# Designing a minibinder against a ribbon-helix-helix CopG family protein

The target was a bacterial ribbon-helix-helix CopG family protein.

Target sequence: MEEPTISQRLGRGRIRSSRSRSLGTKITLNEEREIVIAAEREGKSASEWARDVLLREARSTRADALFTEIVATRMLLNLVLKPLATGTVMKPEEFTGVLSTVRTTKRQAATDVMEQYATAEQKER

Starting binder: SEQEKVMEKIFKEVEKEKKKLVKMADKALKKRLKELKEELAKGGENAEELKKQIKLVKSNMRALREMDKIPFENYLSALEKMIEKILKEQ

Structure prediction before any mutation:
Amino acid sequence: MEEPTISQRLGRGRIRSSRSRSLGTKITLNEEREIVIAAEREGKSASEWARDVLLREARSTRADALFTEIVATRMLLNLVLKPLATGTVMKPEEFTGVLSTVRTTKRQAATDVMEQYATAEQKER
Amino acid sequence: SEQEKVMEKIFKEVEKEKKKLVKMADKALKKRLKELKEELAKGGENAEELKKQIKLVKSNMRALREMDKIPFENYLSALEKMIEKILKEQ
């Protein structure tokens, strides 16, 4: 029976030929379990998974947020301006309903639009 | 990047569509307002309901004019402010 220092190794990073720095934080046993399960789902070690997630988040761009707002605006055109253009007059509660719908669904709608364009690019190859 | 190309394409399509829809909505709201005012002038029993509908149409027309002035990326915020204003007028 060994390893009183296993928890310390999670925080030290890995000394590898191409990776020379480490970044650590303290986590609970439940947090570690959640991370390990998520990493295993992708076939990665917890350390590799954490590195990939941290780098993806650090490399996130304003473009993703801007794209989401563009998609949200398109939803507003369809839910507000198109009805108005066809003669529907909207009540305040209908506007509130549209805003709630757009706020709660715009990120998924943006993801769907991006995936749709990615699929179209594959067919055009 | 590919994401930037998709974003630019959609941005231009939405901006063009917005300008078209604003024009059509303005025309439709003006027509509806004219019809309501003509019906009110007939002096029927529905005068109070017609006045409520006229107020609502005017609120929608005001909101449409403000939306046309707002830069594209601010449309969600502009719509929220418009709705707050409409609610205060109730």
């Amino acid at each position: 029976m060994e390893e009183p220092t296993i928890s310390q190794r999670l925080g030290r990073g890995r000394i590898r030929s191409s990776r020379s720095r480490s970044l650590g934080t303290k986590i609970t046993l439940n947090e570690e379990r959640e991370i390990v399960i998520a990493a295993e789902r992708e076939g990665k070690s917890a350390s590799e998974w954490a590195r990939d997630v941290l780098l993806r988040e650090a490399r996130s761009t304003r473009a993703d947020a801007l794209f989401t707002e563009i998609v949200a605006t398109r939803m507003l055109l369809n839910l507000v301006l198109k009805p108005l253009a066809t003669g529907t007059v909207m009540k305040p509660e209908e506007f509130t309903g549209v805003l709630s719908t757009v706020r709660t669904t715009k990120r998924q709608a943006a993801t769907d639009v991006m995936e749709q364009y990615a699929t179209a690019e594959q067919k055009e190859r | 990047s590919e994401q930037e190309k998709v974003m630019e394409k959609i941005f231009k399509e939405v901006e063009k569509e917005k300008k078209k829809l604003v024009k059509m909505a303005d025309k439709a709201l003006k027509k509806r307002l004219k019809e309501l005012k003509e019906e009110l002038a007939k002096g029927g029993e529905n005068a109070e309901e017609l006045k409520k509908q006229i107020k609502l149409v005017k609120s929608n027309m005001r909101a449409l004019r403000e939306m046309d002035k707002i830069p594209f990326e601010n449309y969600l915020s502009a719509l929220e402010k418009m709705i707050e204003k409409i609610l205060k007028e109730q």

All structures and effects described here are computed predictions, and none has been checked by experiment.

## 1. p.Glu17Pro and p.Leu21Val

The starting binder served as the first parent. In its first helix, Glu17 grazed target Lys82, while Leu21 rested against target Leu81 and Lys82. Together, the changes were predicted to diminish binding sharply, and the mutant could not be placed reliably on the target. Proline may have disrupted the helix, or valine may have been too short.

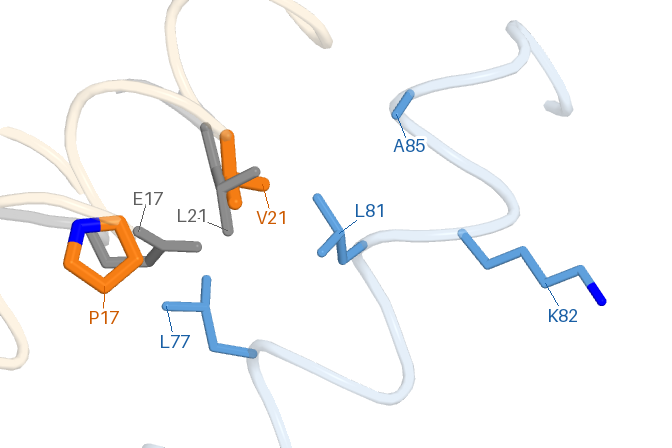
The p.Glu17Pro and p.Leu21Val changes (old side chains gray, new ones orange) with target Leu77, Leu81, Lys82 and Ala85 (blue). These views use one predicted model apiece and draw its polar contacts as dashes; the text goes by what most predictions agree on, which may be fewer bonds.

## 2. p.Ala25Ile

Further along binder helix 1, Ala25 sat against target Leu84 and Ala85. Isoleucine was predicted to diminish binding greatly. No dependable complex emerged, suggesting that this spot had little room for a branched side chain.

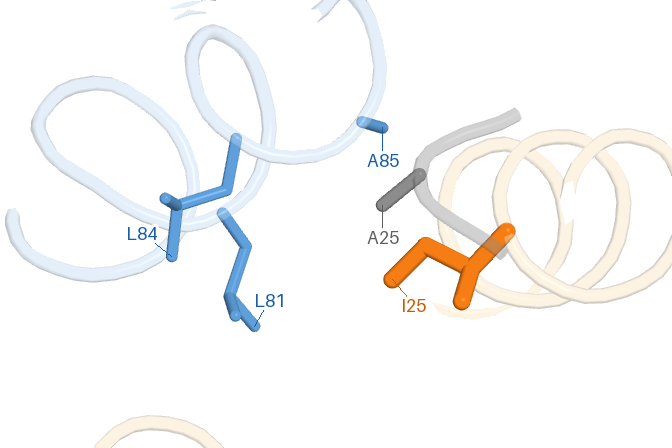
The p.Ala25Ile change beside target Leu81, Leu84 and Ala85.

## 3. p.Glu2Leu and p.Leu76Phe

Binder Glu2, in helix 1, lay near the like-charged target Glu121, and binder Leu76, in helix 3, met the target's own Leu76. This mutant was predicted to boost binding and became the parent.

Leu2 settled against target Met114 and Ala118, Phe76 only brushed target Glu69 and Thr73, and binder Ile86 left target Phe95. Trading charge repulsion for nonpolar contact plausibly helped, though neither change was tried alone.

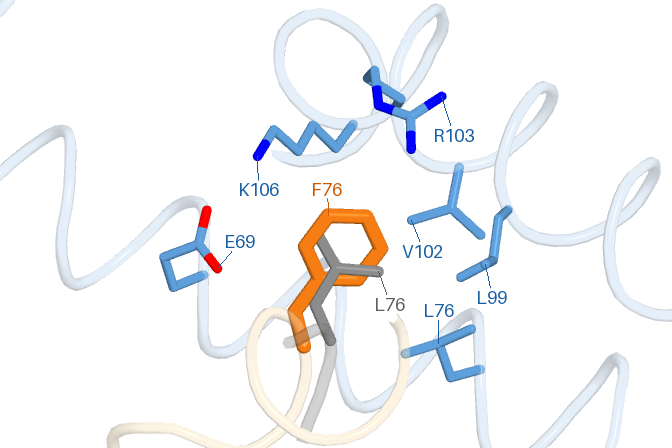
The p.Leu76Phe change near target Glu69, Leu76, Val102 and Arg103.

## 4. p.Phe11Trp and p.Leu21Met

In binder helix 1, Phe11 touched target Ile70, and Leu21 touched target Leu81 and Lys82. The pair was predicted to diminish binding, so the parent stayed. Met21 kept both partners, but Trp11 hardly reached target Ile70, and binder Val14 lost target Leu77. Either the bulkier ring or the more flexible methionine may have fitted less well.

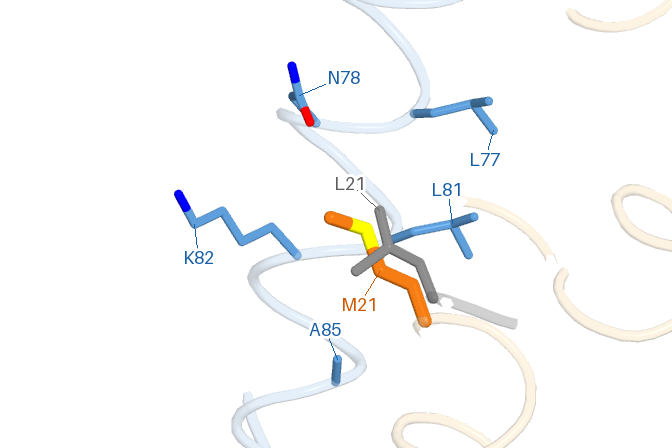
The p.Leu21Met change facing target Leu81 and Lys82.

## 5. p.Lys5Leu and p.Leu56Val

Binder Lys5, in helix 1, had no lasting target contact, whereas Leu56, in helix 2, lay along target loop residues Val89, Met90 and Lys91. Predicted binding diminished, and both changes were dropped. Leu5 found no partner, and Val56 reached only target Val89, so reduced coverage of the loop was a likely cause.

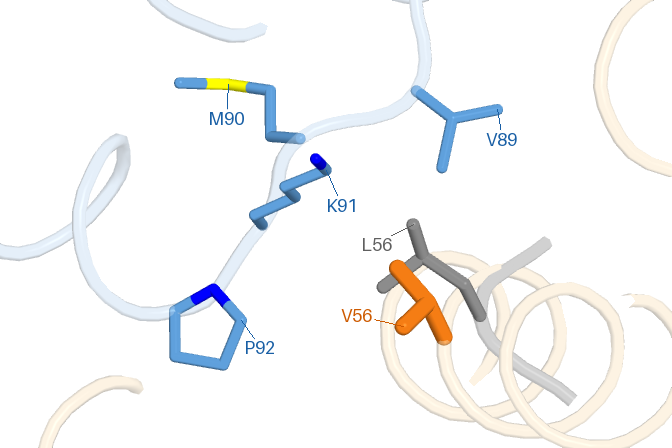
The p.Leu56Val change beside target Val89, Met90 and Lys91.

## 6. p.Phe11Ile

This time binder Phe11, which leaned on target Ile70, was changed alone. Binding was predicted to stay about the same, and the parent was retained. Isoleucine made the same contact, suggesting that an aromatic ring was unnecessary here.

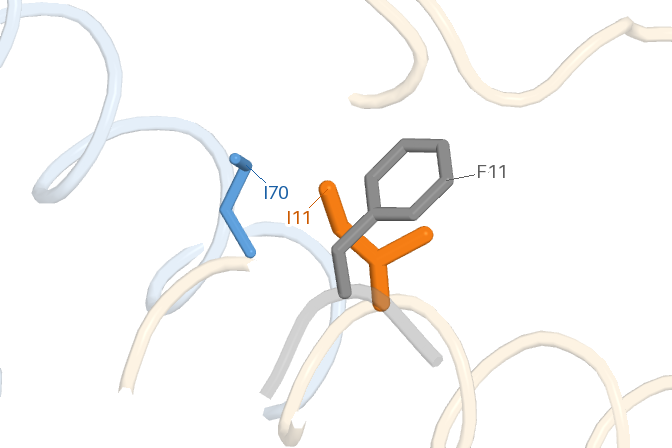
The p.Phe11Ile change next to target Ile70.

## 7. p.Val57Met

Val57, in binder helix 2, rested on target Val89. Methionine was predicted to diminish binding severely and was set aside. It still touched Val89, but distant contacts shifted: binder Glu13 gained a hydrogen bond to target Tyr117, and binder Val14 lost target Leu77. The longer side chain may have nudged the whole binder into a poorer position.

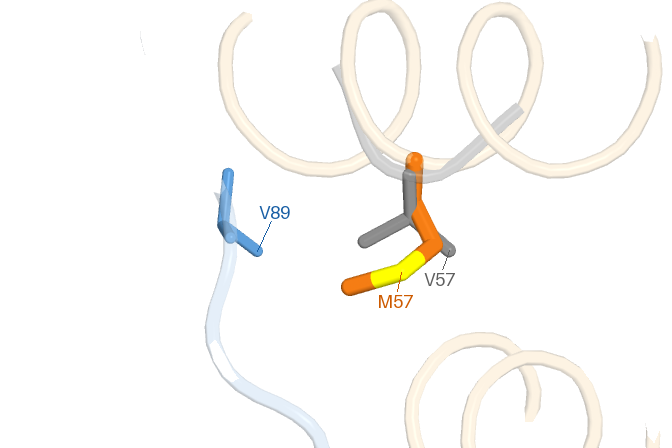
The p.Val57Met change at target Val89, with the parent overlaid on the mutant's pose.

## 8. p.Leu21Val and p.Leu29Ser

In binder helix 1, Leu21 contacted target Leu81 and Lys82, while Leu29 skimmed target Leu84 and Val89. The changes were predicted to diminish binding steeply, leaving no credible bound structure. Both mutants carrying Val21 fared badly, hinting that leucine's reach mattered, but each had a second change that could have been responsible.

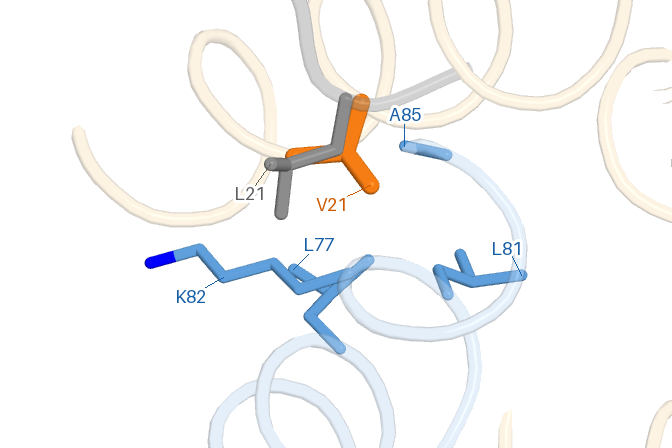
The p.Leu21Val change among target Leu77, Leu81, Lys82 and Ala85.

## 9. p.Phe11Leu and p.Leu64Phe

Binder Phe11 touched target Ile70, and Leu64, in helix 2, just reached target Leu81. Predicted binding was greatly diminished. Leu11 kept its contact, and Phe64 pressed against target Leu81 and Leu84, but binder Asn60 lost target Phe95. Since position 11 had tolerated isoleucine, crowding by Phe64 seemed the likelier, though unproven, cause.

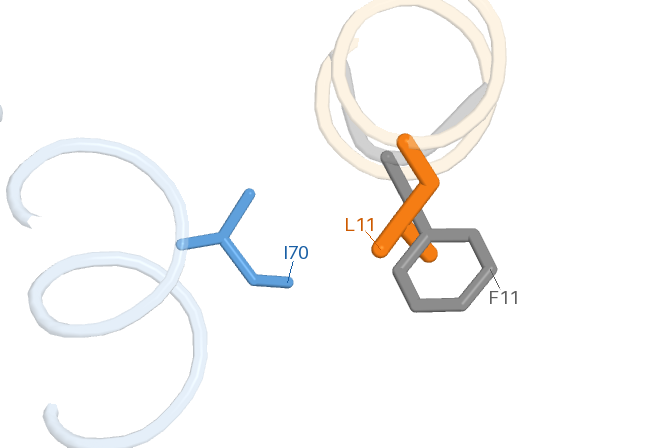
The p.Phe11Leu change next to target Ile70.

## 10. p.Val14Gly

Val14, midway along binder helix 1, met target Thr73, Arg74 and Leu77. Removing its side chain was predicted to boost binding, giving a new parent.

Gly14 scarcely contacted target Leu77, and binder Phe11 left target Ile70. However, binder Gln3 gained target Phe67, binder Ile10 gained target Arg74, and the backbone of binder Phe76 hydrogen-bonded to target Glu69. Glycine usually destabilizes helices, but here the freed space may have let the surfaces settle together.

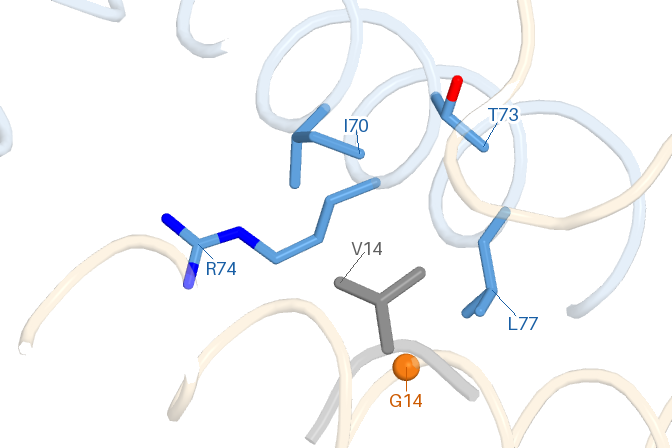
The p.Val14Gly change opposite target Ile70, Thr73, Arg74 and Leu77.

## 11. p.Glu73Leu

Binder loop residue Glu73 lightly touched target Leu66 and Ile70. Leucine left predicted binding essentially unchanged and was not kept. It rested on target Leu66, and binder Glu84 gained a salt bridge to target Arg103, with no clear reason why these additions brought no benefit.

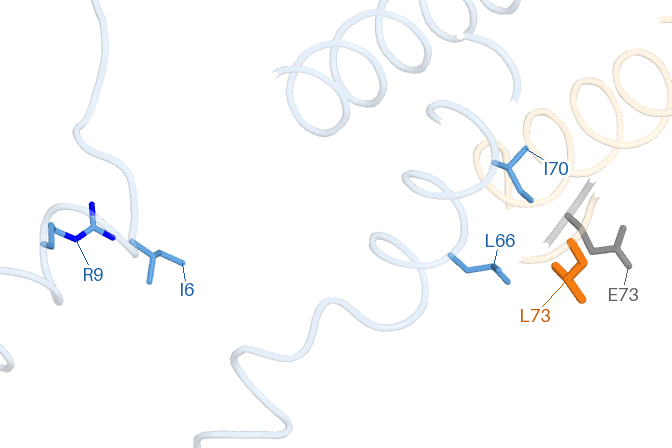
The p.Glu73Leu change near target Leu66 and Ile70.

## 12. p.Asn60Leu and p.Phe76Asp

Asn60, in binder helix 2, hydrogen-bonded to the backbone of target Met90 and touched target Phe95. Binder Phe76 now nestled among target Ala72, Leu76, Val102, Arg103 and Lys106. Replacing both was predicted to diminish binding drastically, and no trustworthy complex resulted. Leucine's side chain cannot form that hydrogen bond, and aspartate would bring charge into a partly nonpolar pocket near target Glu69, so either could have done the damage.

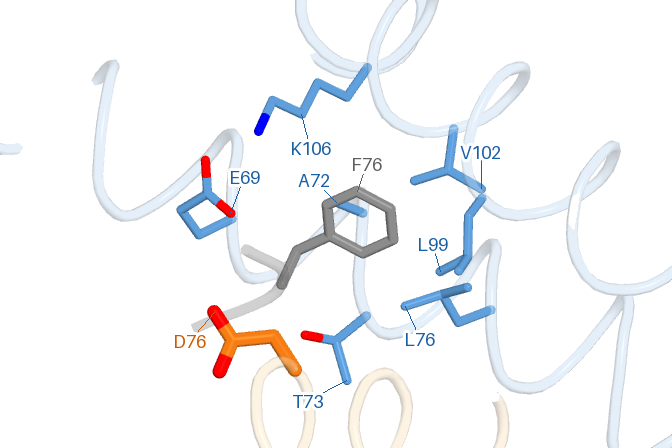
The p.Phe76Asp change among target Glu69, Ala72, Leu76, Val102 and Lys106.

## 13. p.Leu29Arg and p.Asn74His

Binder Leu29 grazed target Val89, and binder loop residue Asn74 grazed target Glu69. The two changes were predicted to diminish binding strongly, and the mutant's placement became uncertain. Such faint contacts did not explain so large a loss.

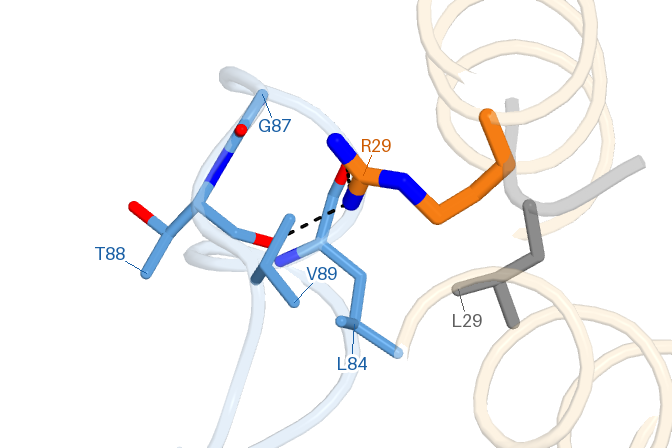
The p.Leu29Arg change near target Leu84, Gly87, Thr88 and Val89.

## 14. p.Ser59Leu and p.Ala63Ile

In binder helix 2, Ser59 had no consistent partner, and Ala63 touched target Phe95. The pair was predicted to boost binding and was carried forward. Leu59 reached target Pro92, while Ile63 stayed against target Phe95. Together, the larger side chains probably buried more of this nonpolar patch.

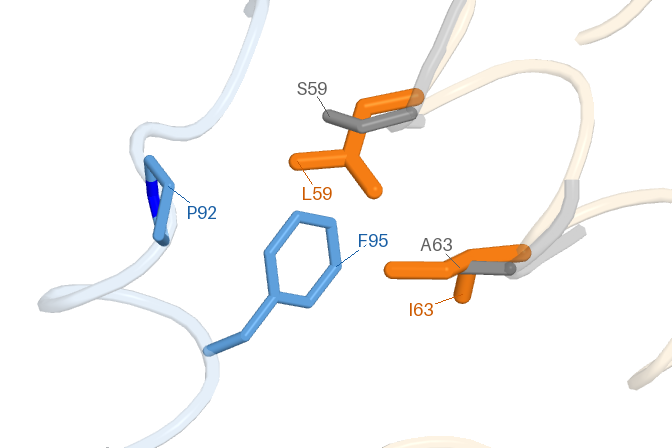
The p.Ser59Leu and p.Ala63Ile changes beside target Pro92 and Phe95.

## 15. p.Tyr75Gly

Tyr75, in the binder loop before helix 3, lay against target Thr73. Glycine was predicted to boost binding, and this mutant became the parent. Gly75 only brushed target Glu69 and Thr73, so contacts did not account for the gain, although glycine may have eased the loop's turn.

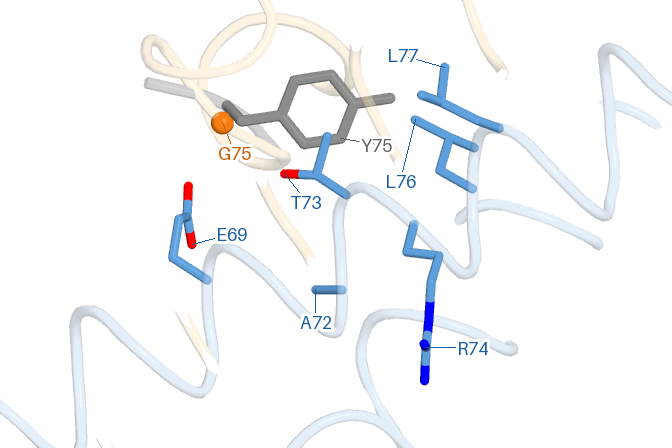
The p.Tyr75Gly change near target Glu69, Thr73 and Leu77.

## 16. p.Asn60His

Binder Asn60 sat among target Leu84, Val89, Met90 and Phe95, hydrogen-bonded to the Met90 backbone. With histidine, binding was predicted to diminish. The local contacts survived, but binder Val57, Leu59 and Met67 lost target Val89, Pro92 and Val80, respectively. The larger ring may have wedged the surfaces apart.

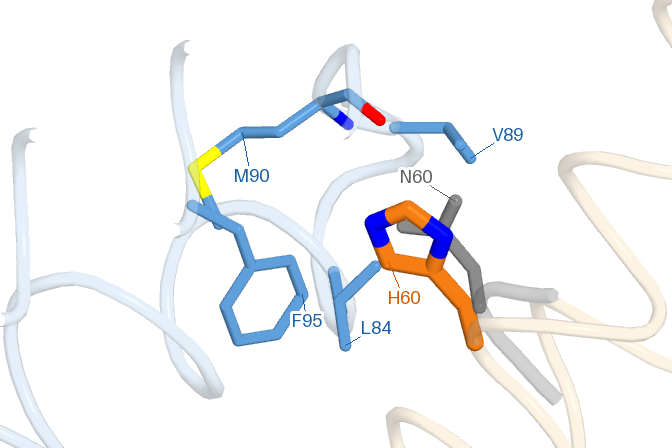
The p.Asn60His change among target Leu84, Val89, Met90 and Phe95.

## 17. p.Leu79Tyr

Leu79, in binder helix 3, contacted target Leu76. Tyrosine was predicted to leave binding much as it was, so the parent remained. The ring also reached target Thr73 and Leu77, but the cost of accommodating it may have offset the wider contact.

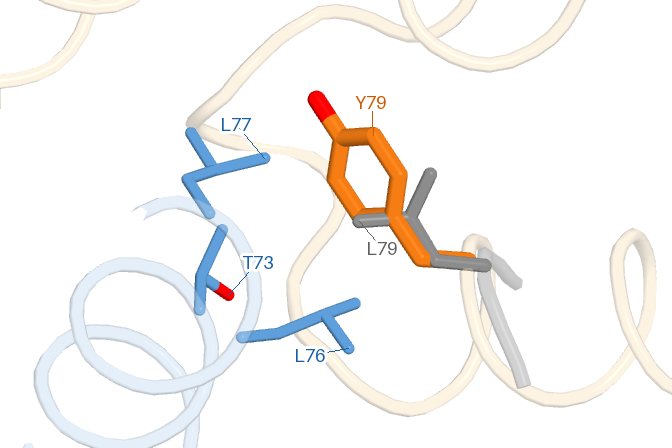
The p.Leu79Tyr change beside target Thr73, Leu76 and Leu77.

## The best design and what the predictions favored

Mutant 15 was the best overall, with predicted binding far above that of the start. It carried p.Glu2Leu, p.Val14Gly, p.Ser59Leu, p.Ala63Ile, p.Tyr75Gly and p.Leu76Phe.

Final binder: SLQEKVMEKIFKEGEKEKKKLVKMADKALKKRLKELKEELAKGGENAEELKKQIKLVKLNMRILREMDKIPFENGFSALEKMIEKILKEQ

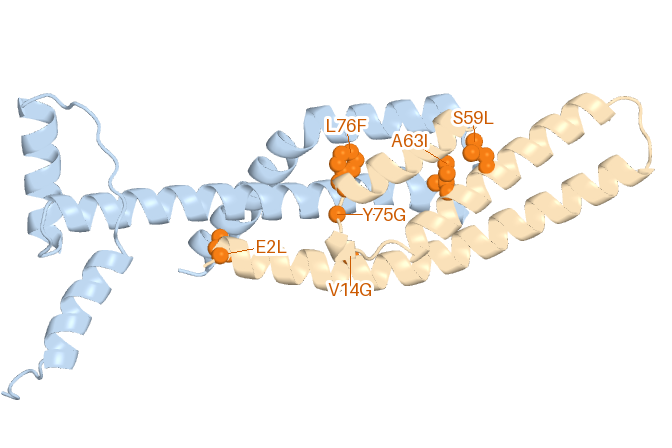
The final complex, with the target pale blue, the binder pale orange and side chains that differ from the start as orange spheres.

The predictions favored a long, mostly nonpolar interface. In binder helix 1, Leu2, Val6, Met7 and Ile10 covered the target surface around Phe67, Ile70, Met114 and Tyr117, while Leu21 and a small Ala25 met target Leu81 and Leu84. In binder helix 2, Leu56, a compact Val57, Leu59 and Ile63 lined the target from Val89 to Phe95. Binder Phe76 placed a nonpolar ring among target Ala72, Leu76 and Val102.

Polar contacts complemented this packing: binder Gln3 with target Asp64, binder Asn60 with the target Met90 backbone, and binder Glu80 and Glu84 with target Arg103.

More contact was not always better. The predictions preferred glycine at binder positions 14 and 75, and disfavored the larger residues tried at 25, 57 and 60. Less certainly, since the changes came in pairs, they argued against proline in helix 1, acidic residues at 2 or 76, shortening Leu21 or Leu56, polar replacements for Leu29 and extra bulk at 64.